A tyrosine, set in a strand between a leucine and an alanine, is the most distinctive residue of this site on microsporidian 60S ribosomal protein L23A. The binder is a nanobody, numbered sequentially along its chain rather than by an antibody scheme. Every structure and every effect on binding here is computed, not measured.

Target sequence: MDALKKNSGHSRNLVPKVPRNTPNDIILYALTTEKAARCMDQFNTLVFYVEKTSTKPEIKKAITELYGFKVKKVNTLINKHGKKAYVRFDEKDAALEIASRIGAI

Starting nanobody: QLQLVESGGGLVQAGGSMRLSCAASRNIANFQVGWHRQAPGKQRELVAKIVNTLTLYADSVKGRFTISRDNTKNTVYLQMNSLKVEDTAVYYCAAVDNETDELYWGQGTQVTVSS

Here is the predicted structure of the unmutated complex.
């Protein structure tokens, strides 16, 4: 149950419209392909398609919020099918742990 | 290189059933396939997917929706039962080439559940 915001007219403020930086606004599809599995094993890295205008800091924040592991580095590339993010984690085997939790392996 | 076309959407009363179809322009046996939906003012969310022989469902649709595929017809289906008003959304078919990671989306089909 979302709390009702007390914003009937009196303070026209200024709860901002929902920003597009919730994790579900940014992280669109976790890849479970053979290439993605190799990234998990060899580079402690998960691969996602992400919202095309998202930035590396936004992606890093979203992943940390979703899964609770510190992100070491995010690399992105854009192809004709979307924007891919390669998210490398600091903690050993974090990518495999996350993949197991979300059913990717 | 791959086109996906959804069909079968429309208006249905709460408690009713509907089956969506997603026709692929070529063989998709080596693809992971699934359905996503986007309600007004919300972002697109996973509904169901097939990875090899494993099916996965969002908690909100478990027990009510069934994903299946017919590789001989290059078609993916979503059977939706016991529909609720909150199932109202545009439903999108998705396919990922298992070898190349290329992601393809359909154009979507509207499902509207009225009370």
């Amino acid at each position: 149950m979302d709390a009702l915001k007390k914003n009937s007219g009196h303070s026209r403020n200024l709860v901002p419209k929902v920003p597009r930086n919730t994790p579900n606004d940014i992280i669109l599809y976790a890849l479970t392909t053979e290439k993605a599995a190799r990234c998990m094993d060899q580079f402690n890295t998960l691969v996602f398609y992400v919202e095309k205008t998202s930035t590396k800091p936004e992606i890093k924040k979203a992943i940390t919020e979703l899964y609770g592991f510190k992100v070491k580095k995010v690399n992105t590339l854009i192809n004709k099918h979307g924007k891919k993010a390669y998210v490398r984690f600091d903690e050993k085997d974090a990518a495999l742990e996350i993949a197991s939790r979300i059913g990717a392996i | 290189q791959l086109q996906l076309v959804e069909s079968g959407g429309g208006l249905v009363q709460a408690g009713g059933s509907m089956r969506l179809s997603c026709a692929a322009s070529r063989n998709i046996a080596n693809f992971q396939v699934g359905w996503h939906r986007q309600a007004p003012g919300k972002q697109r969310e996973l509904v169901a997917k097939i990875v090899n022989t494993l099916t996965l469902y969002a908690d909100s649709v478990k027990g009510r929706f069934t994903i299946s595929r017919d590789n001989t017809k290059n078609t993916v289906y979503l059977q939706m039962n016991s529909l609720k008003v909150e199932d109202t959304a545009v439903y999108y078919c998705a396919a990922v080439d298992n070898e190349t990671d290329e992601l393809y989306w359909g154009q979507g089909t509207q499902v509207t559940v009225s009370s």

Each mutant makes two replacements in the incumbent, the best nanobody so far, and is compared with it. The first incumbent is the starting design, which has no reliable placement on the target.

## Mutant 1

Combining p.Thr53Ser in CDR2 with p.Glu102Thr in CDR3 gives a large predicted gain. The nanobody now finds a definite position, with Thr102 against target His81, while Ser53 makes no lasting contact. That contact does not establish which replacement matters. Both enter the incumbent.

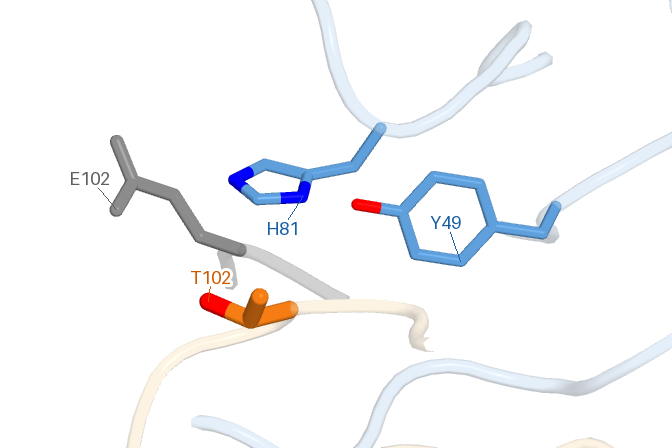
The p.Glu102Thr replacement (old side chain gray, new orange) beside target Tyr49 and His81 (blue). These views use one predicted model apiece and draw its polar contacts as dashes; the text goes by what most predictions agree on, which may be fewer bonds.

## Mutant 2

With p.Val96Leu and p.Thr100Ser, both in CDR3, computed binding goes down sharply. Val96 touches target Tyr29, and the longer leucine also reaches target Leu31 and Tyr49. Position 100 only grazes target Thr33 with either side chain. These contacts do not explain the loss, and the incumbent stays.

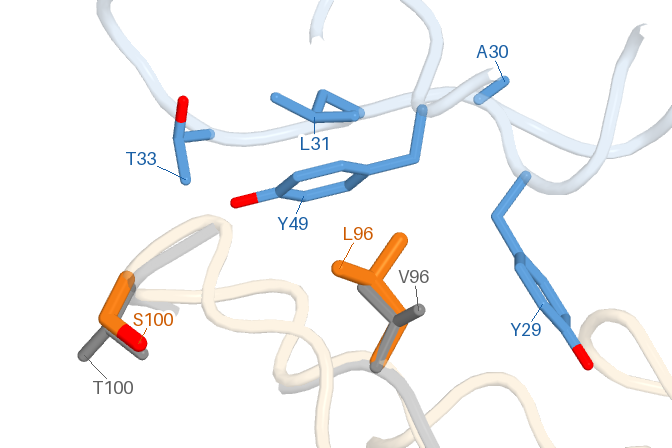
Replacements p.Val96Leu and p.Thr100Ser with target Tyr29, Leu31, Thr33 and Tyr49.

## Mutant 3

The CDR3 pair p.Thr100Ser and p.Thr102Glu makes a far poorer predicted binder. Thr100 brushes target Thr33 and Thr102 rests on target His81, but the mutant cannot be placed reliably. Ser100 now features in two losses, which casts suspicion on it without isolating it.

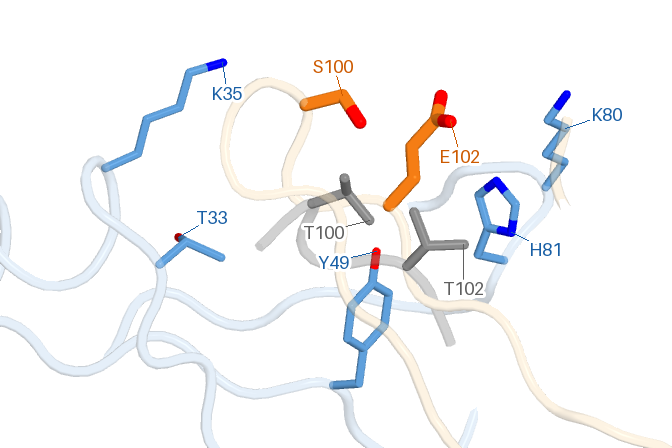
Replacements p.Thr100Ser and p.Thr102Glu with target Thr33, Tyr49 and His81.

## Mutant 4

The modelled interface improves with p.Leu54Gly in CDR2 and p.Val96Leu in CDR3. Gly54 gives up leucine's contact with target Ile102, while Leu96 keeps target Tyr29 and adds Tyr49. Binder Val51, Ser53 and Leu56 gain packing against target Tyr29, Ile102 and Asn24, respectively, perhaps because flexible glycine lets CDR2 settle. Both replacements carry forward, so Leu96 is acceptable in this company.

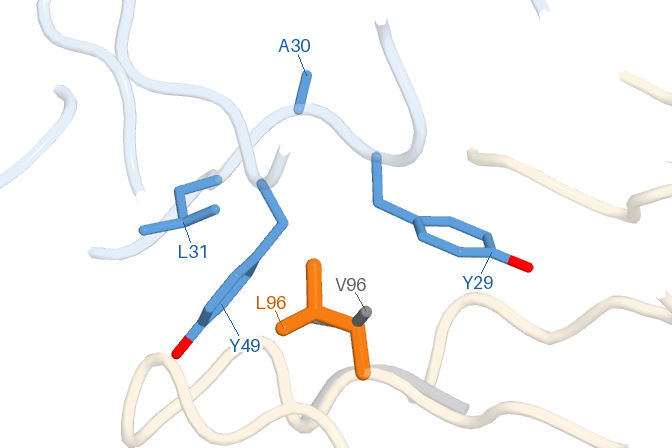
The p.Val96Leu replacement among target Tyr29, Ala30, Leu31 and Tyr49.

## Mutant 5

Introducing p.Asn52Tyr in CDR2 and p.Asn98Leu in CDR3 brings a large predicted loss. Asn52 hydrogen-bonds to the backbone of target Gly103, and Asn98 to target Thr32. Leucine's side chain cannot form such bonds, which may help explain why no dependable complex emerges.

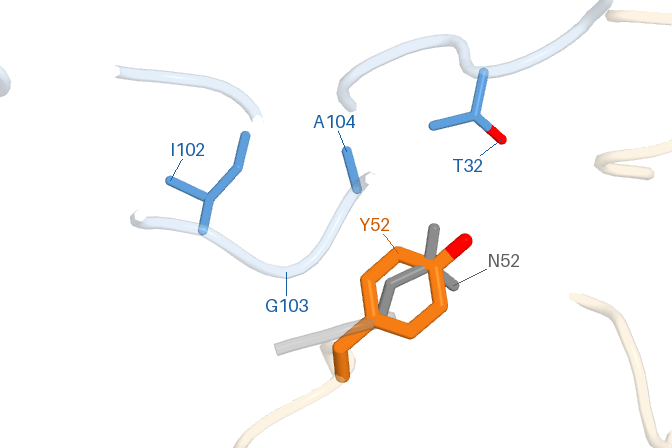
The p.Asn52Tyr replacement near target Thr32, Ile102 and Gly103.

## Mutant 6

Computed binding falls steeply with p.Leu56Tyr in CDR2 and p.Asp101Tyr in CDR3. Either residue 56 touches target Asn24. Tyr101 keeps aspartate's contacts with target Leu31, Thr33 and Tyr49 and adds Lys35 and Ala36, but forfeits the salt bridge to target Lys84. Extra packing seems a poor substitute for that charge pair, although framework contacts shift too.

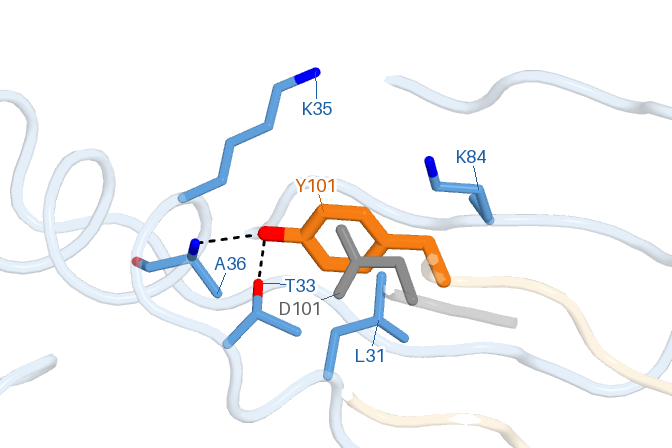
The p.Asp101Tyr replacement with target Leu31, Thr33, Lys35, Ala36 and Lys84.

## Mutant 7

Under p.Asp101His and p.Leu103Ile in CDR3, the modelled interface deteriorates badly, leaving no trustworthy arrangement. Histidine lacks the negative charge that pairs Asp101 with target Lys84. Isoleucine branches closer to the backbone than Leu103 and may fit less well against target Tyr29 and Tyr49.

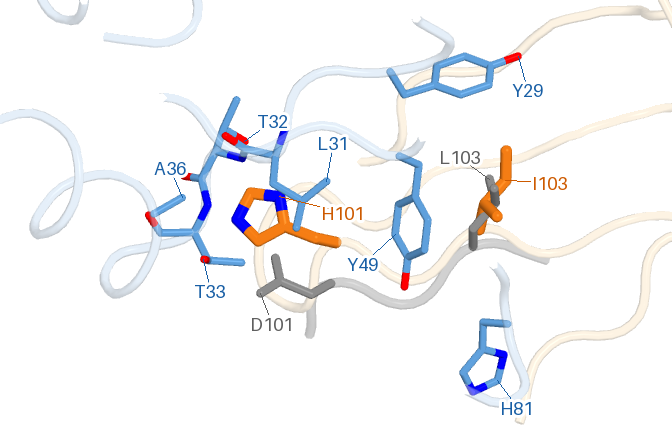
Replacements p.Asp101His and p.Leu103Ile, overlaid on the incumbent's pose, with target Tyr29, Leu31 and Tyr49.

## Mutant 8

A large predicted loss follows p.Leu96Gln and p.Asp101Glu in CDR3, and the placement becomes uncertain. Glutamine puts a polar amide where Leu96 meets target Tyr29 and Tyr49. Glutamate keeps the charge facing target Lys84 but is longer. Either could be responsible; keeping the charge does not rescue this pair.

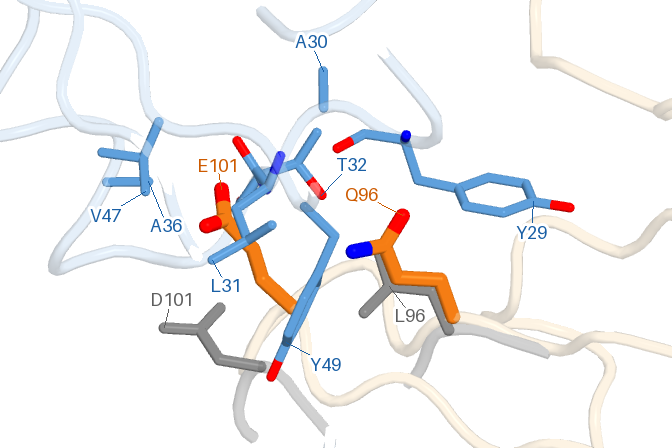
Replacements p.Leu96Gln and p.Asp101Glu, overlaid on the incumbent's pose, with target Tyr29, Leu31 and Tyr49.

## Mutant 9

In CDR1, p.Gln32Ile and p.Gly34Leu yield a much poorer predicted binder, with no settled position. Binder Gln32 lies against target Tyr29 and hydrogen-bonds to the backbone of target Ala30, while the Gly34 backbone bonds to that same tyrosine. Isoleucine removes a polar group, and leucine plausibly crowds the ring.

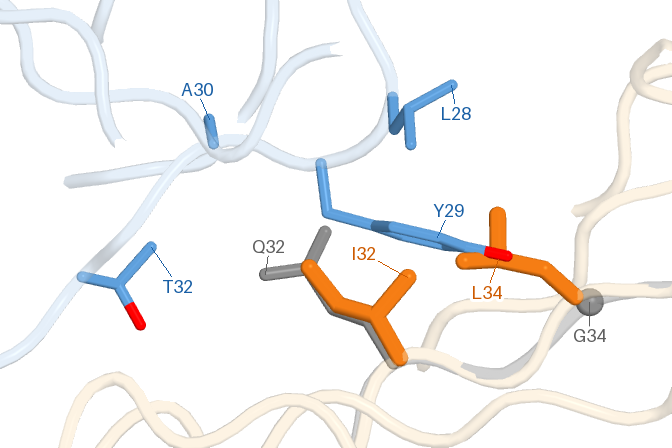
Replacements p.Gln32Ile and p.Gly34Leu, overlaid on the incumbent's pose, with target Tyr29 and Ala30.

## Mutant 10

Computed binding goes down with p.Asn52Tyr and p.Ser53Leu in CDR2. Asn52 and Ser53 hydrogen-bond to the target backbone at Gly103 and Ile102; their successors pack there without those bonds. Tyr52 bonds to target Thr32 instead, while binder Asn98 loses its own bond to it. The exchange appears unfavorable, despite a new salt bridge from binder Arg44 to target Glu51.

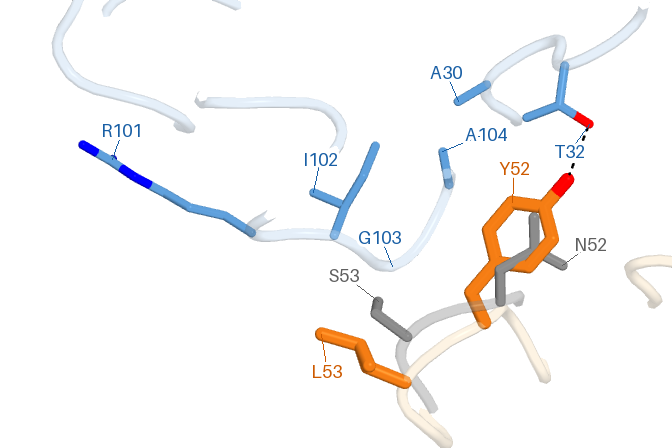
Replacements p.Asn52Tyr and p.Ser53Leu with target Thr32, Ile102 and Gly103.

## Mutant 11

Together, p.Ser53Trp in CDR2 and p.Asp101Leu in CDR3 cause a heavy predicted loss. The mutant has no credible docking to inspect. Bulky tryptophan probably disturbs serine's hydrogen bond to the backbone of target Ile102, and leucine cannot maintain the salt bridge to target Lys84.

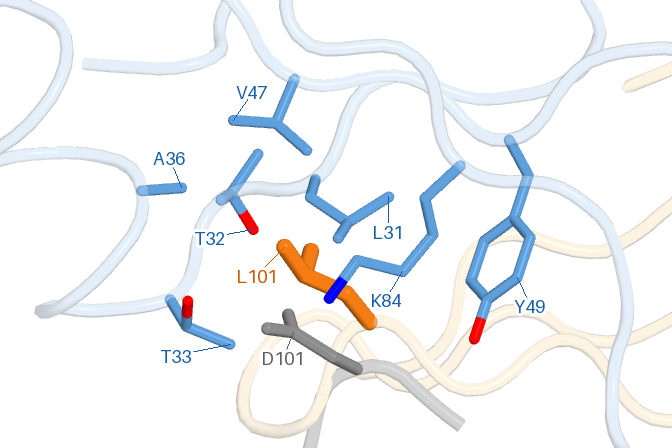
The p.Asp101Leu replacement, overlaid on the incumbent's pose, with target Leu31, Tyr49 and Lys84.

## Mutant 12

With p.Leu56Tyr in CDR2 and p.Glu99Ser in CDR3, computed binding is essentially unchanged. Position 56 still touches target Asn24, and position 99 still skims target Thr33, though some contacts elsewhere rearrange. The incumbent stays. Tolerance of Tyr56 here points to p.Asp101Tyr as the likelier problem in mutant 6.

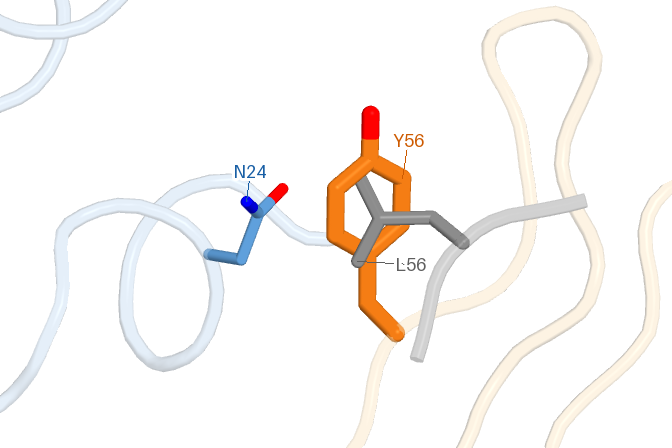
The p.Leu56Tyr replacement beside target Asn24.

## Mutant 13

The CDR3 replacements p.Thr102Glu and p.Leu103Phe make a better predicted binder. Phe103 retains leucine's packing against target Tyr29 and Tyr49 and its backbone bond to target His81, and also reaches target Leu28. Glu102 rests on His81 as threonine does, now joined by binder Tyr104, while Asp101 stops packing against target Thr33. The broader ring plausibly covers this hydrophobic patch better, though its effect is not isolated. Both join the incumbent.

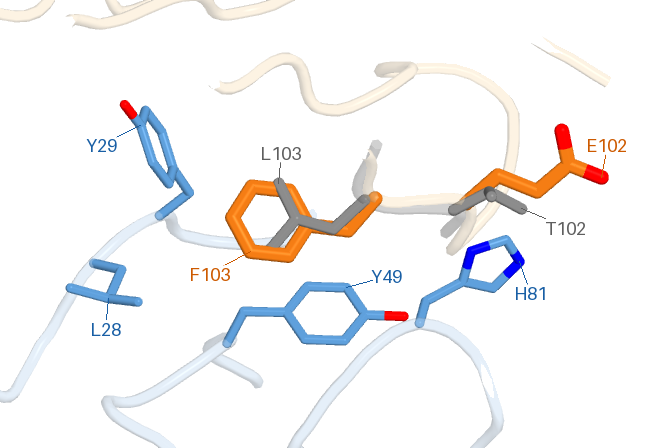
Replacements p.Thr102Glu and p.Leu103Phe with target Leu28, Tyr29, Tyr49 and His81.

## Mutant 14

The modelled interface deteriorates greatly with p.Leu96Pro and p.Phe103Leu in CDR3. Pro96 keeps target Tyr29 but loses Leu31 and Tyr49, both touched by leucine in this incumbent, and Leu103 lets go of target Leu28. Binder Leu46 and Val51 also lose contacts. Thinner hydrophobic packing is a likely cause, and proline may distort the backbone.

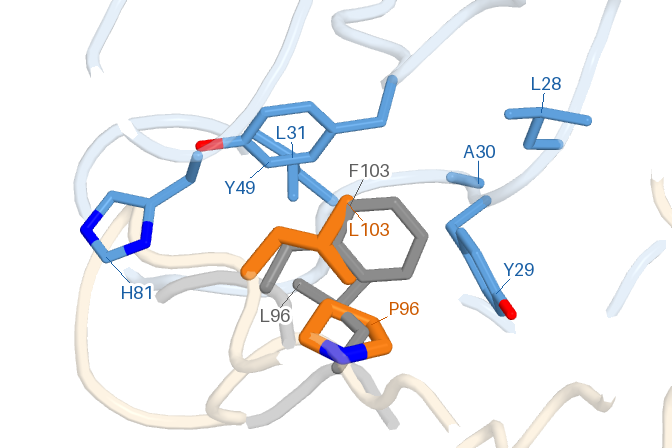
Replacements p.Leu96Pro and p.Phe103Leu with target Leu28, Tyr29, Leu31 and Tyr49.

## Mutant 15

Pairing p.Leu96Ile with p.Glu102Thr in CDR3 produces a large predicted loss and no reliable complex. Earlier incumbents accommodate Thr102 against target His81, so suspicion falls on isoleucine. Its shape may not reproduce leucine's fit among target Tyr29, Leu31 and Tyr49, even though the smaller valine is tolerated earlier.

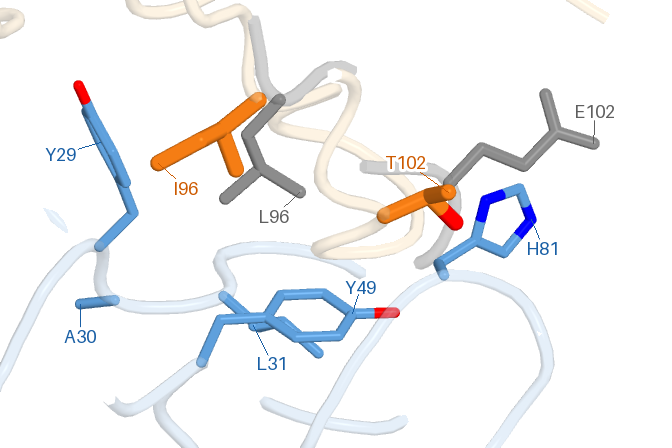
Replacements p.Leu96Ile and p.Glu102Thr, overlaid on the incumbent's pose, with target Tyr29, Tyr49 and His81.

## Mutant 16

After p.Asn98Phe and p.Asp101Gln in CDR3, computed binding drops a long way, and the nanobody's position is unresolved. Phenylalanine cannot supply asparagine's side-chain hydrogen bond to target Thr32. Glutamine is polar but neutral, so it offers target Lys84 no countercharge. Either omission could account for the result.

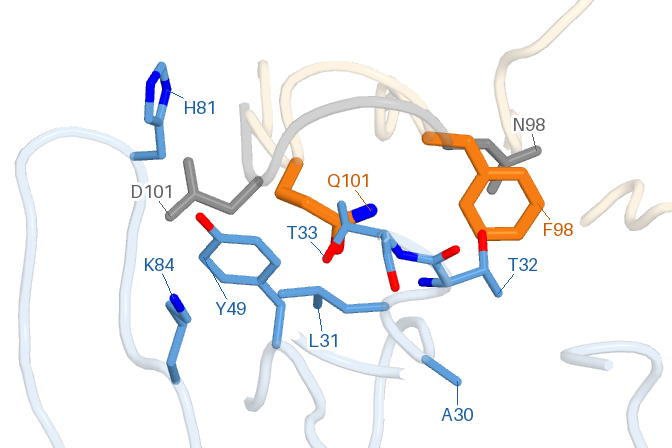
Replacements p.Asn98Phe and p.Asp101Gln, overlaid on the incumbent's pose, with target Thr32 and Lys84.

## Mutant 17

The mutant carrying p.Lys49Leu in CDR2 and p.Phe103Met in CDR3 is a far poorer predicted binder, without a convincing placement. Binder Lys49 hydrogen-bonds to the backbone of target Leu28 and lies along target Tyr29; leucine could offer only the packing. Flexible methionine may also cover target Leu28, Tyr29 and Tyr49 less well than phenylalanine.

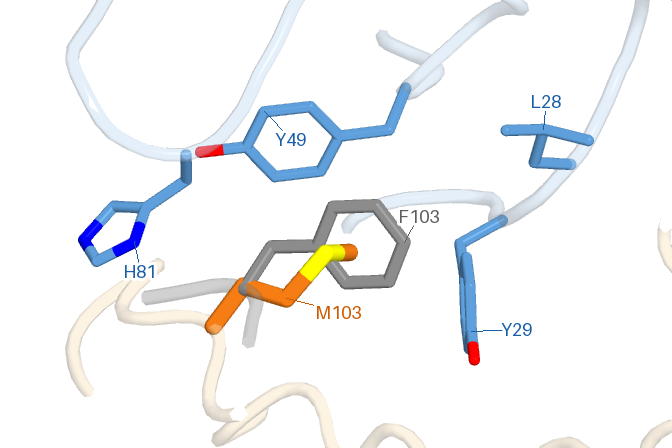
The p.Phe103Met replacement with target Leu28, Tyr29, Tyr49 and His81.

## Mutant 18

For p.Asp101Leu and p.Tyr104Lys in CDR3, the predicted loss is large, and no clear binding mode remains. Leucine again removes the charge paired with target Lys84, while lysine replaces an aromatic residue resting on target His81. Their contributions cannot be separated.

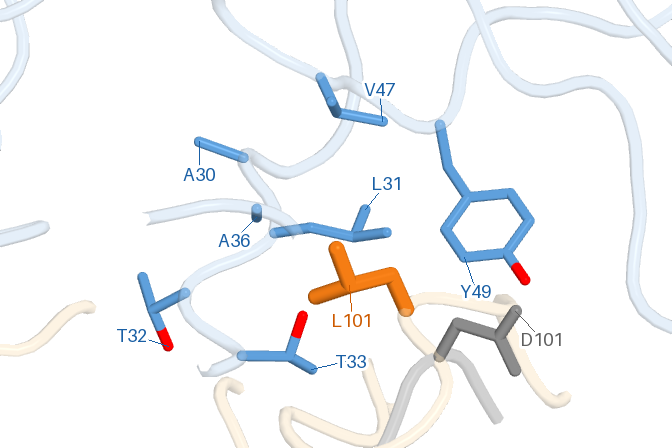
The p.Asp101Leu replacement, overlaid on the incumbent's pose, with target Leu31, Thr33 and Tyr49.

## Mutant 19

With p.Gly34Ile in CDR1 and p.Lys49Ile in CDR2, the modelled interface deteriorates severely and its geometry becomes uncertain. Both original residues engage target Tyr29. Isoleucine probably obstructs the close backbone approach at position 34, and at 49 it cannot replace lysine's hydrogen bond to the backbone of target Leu28.

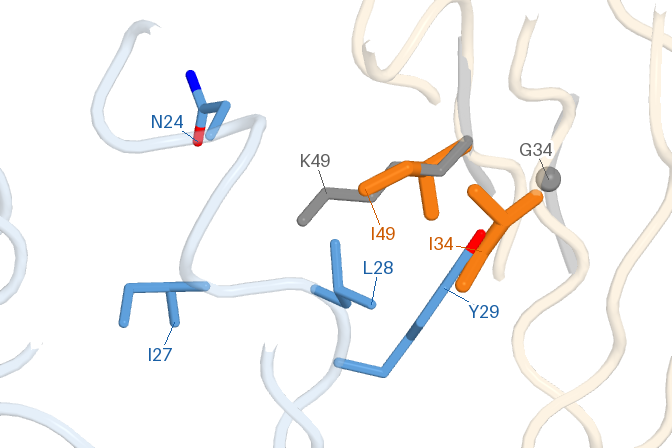
Replacements p.Gly34Ile and p.Lys49Ile, overlaid on the incumbent's pose, with target Leu28 and Tyr29.

## The resulting design

Mutant 13 is the best overall, a far better predicted binder than the start, with a confidently modelled interface. It carries p.Thr53Ser, p.Leu54Gly, p.Val96Leu and p.Leu103Phe, with position 102 back at glutamate.

Final nanobody: QLQLVESGGGLVQAGGSMRLSCAASRNIANFQVGWHRQAPGKQRELVAKIVNSGTLYADSVKGRFTISRDNTKNTVYLQMNSLKVEDTAVYYCAALDNETDEFYWGQGTQVTVSS

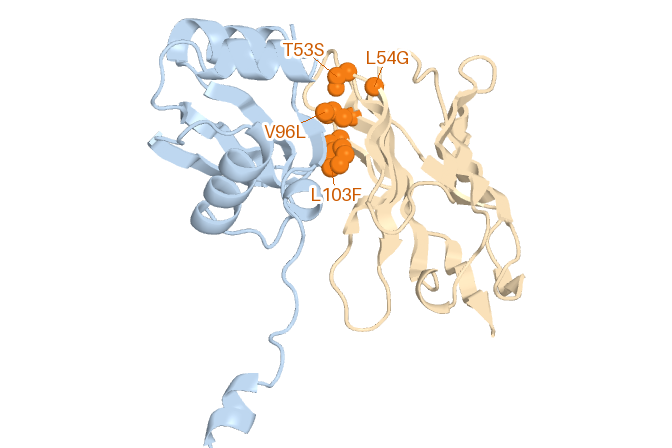
The final complex, with the target pale blue, the binder pale orange and side chains that differ from the start as orange spheres.

The predictions favor a binder that surrounds target Tyr29. Binder Gln32, His36, Lys49, Val51 and Ala94 pack around it, and Gly34 offers it a backbone hydrogen bond. Leucine at 96 and phenylalanine at 103 extend the hydrophobic cover to target Leu28, Leu31 and Tyr49.

Around this core, they favor specific polar side chains: Asp101 for target Lys84, Asn98 for target Thr32, Lys49 and Ser53 for the target backbone, and compact Asn52 beside target Gly103. Binder residues 102 to 104 meet target His81. Positions 56, 99 and 102 appear more forgiving.

They disfavor bulk at 34, hydrophobic substitutes for those polar residues, serine at 100, and glutamine, proline or isoleucine at 96. Because replacements come in pairs, these preferences are inferences. The most consistent is to keep aspartate at 101, since every mutant that replaces it suffers a large predicted loss.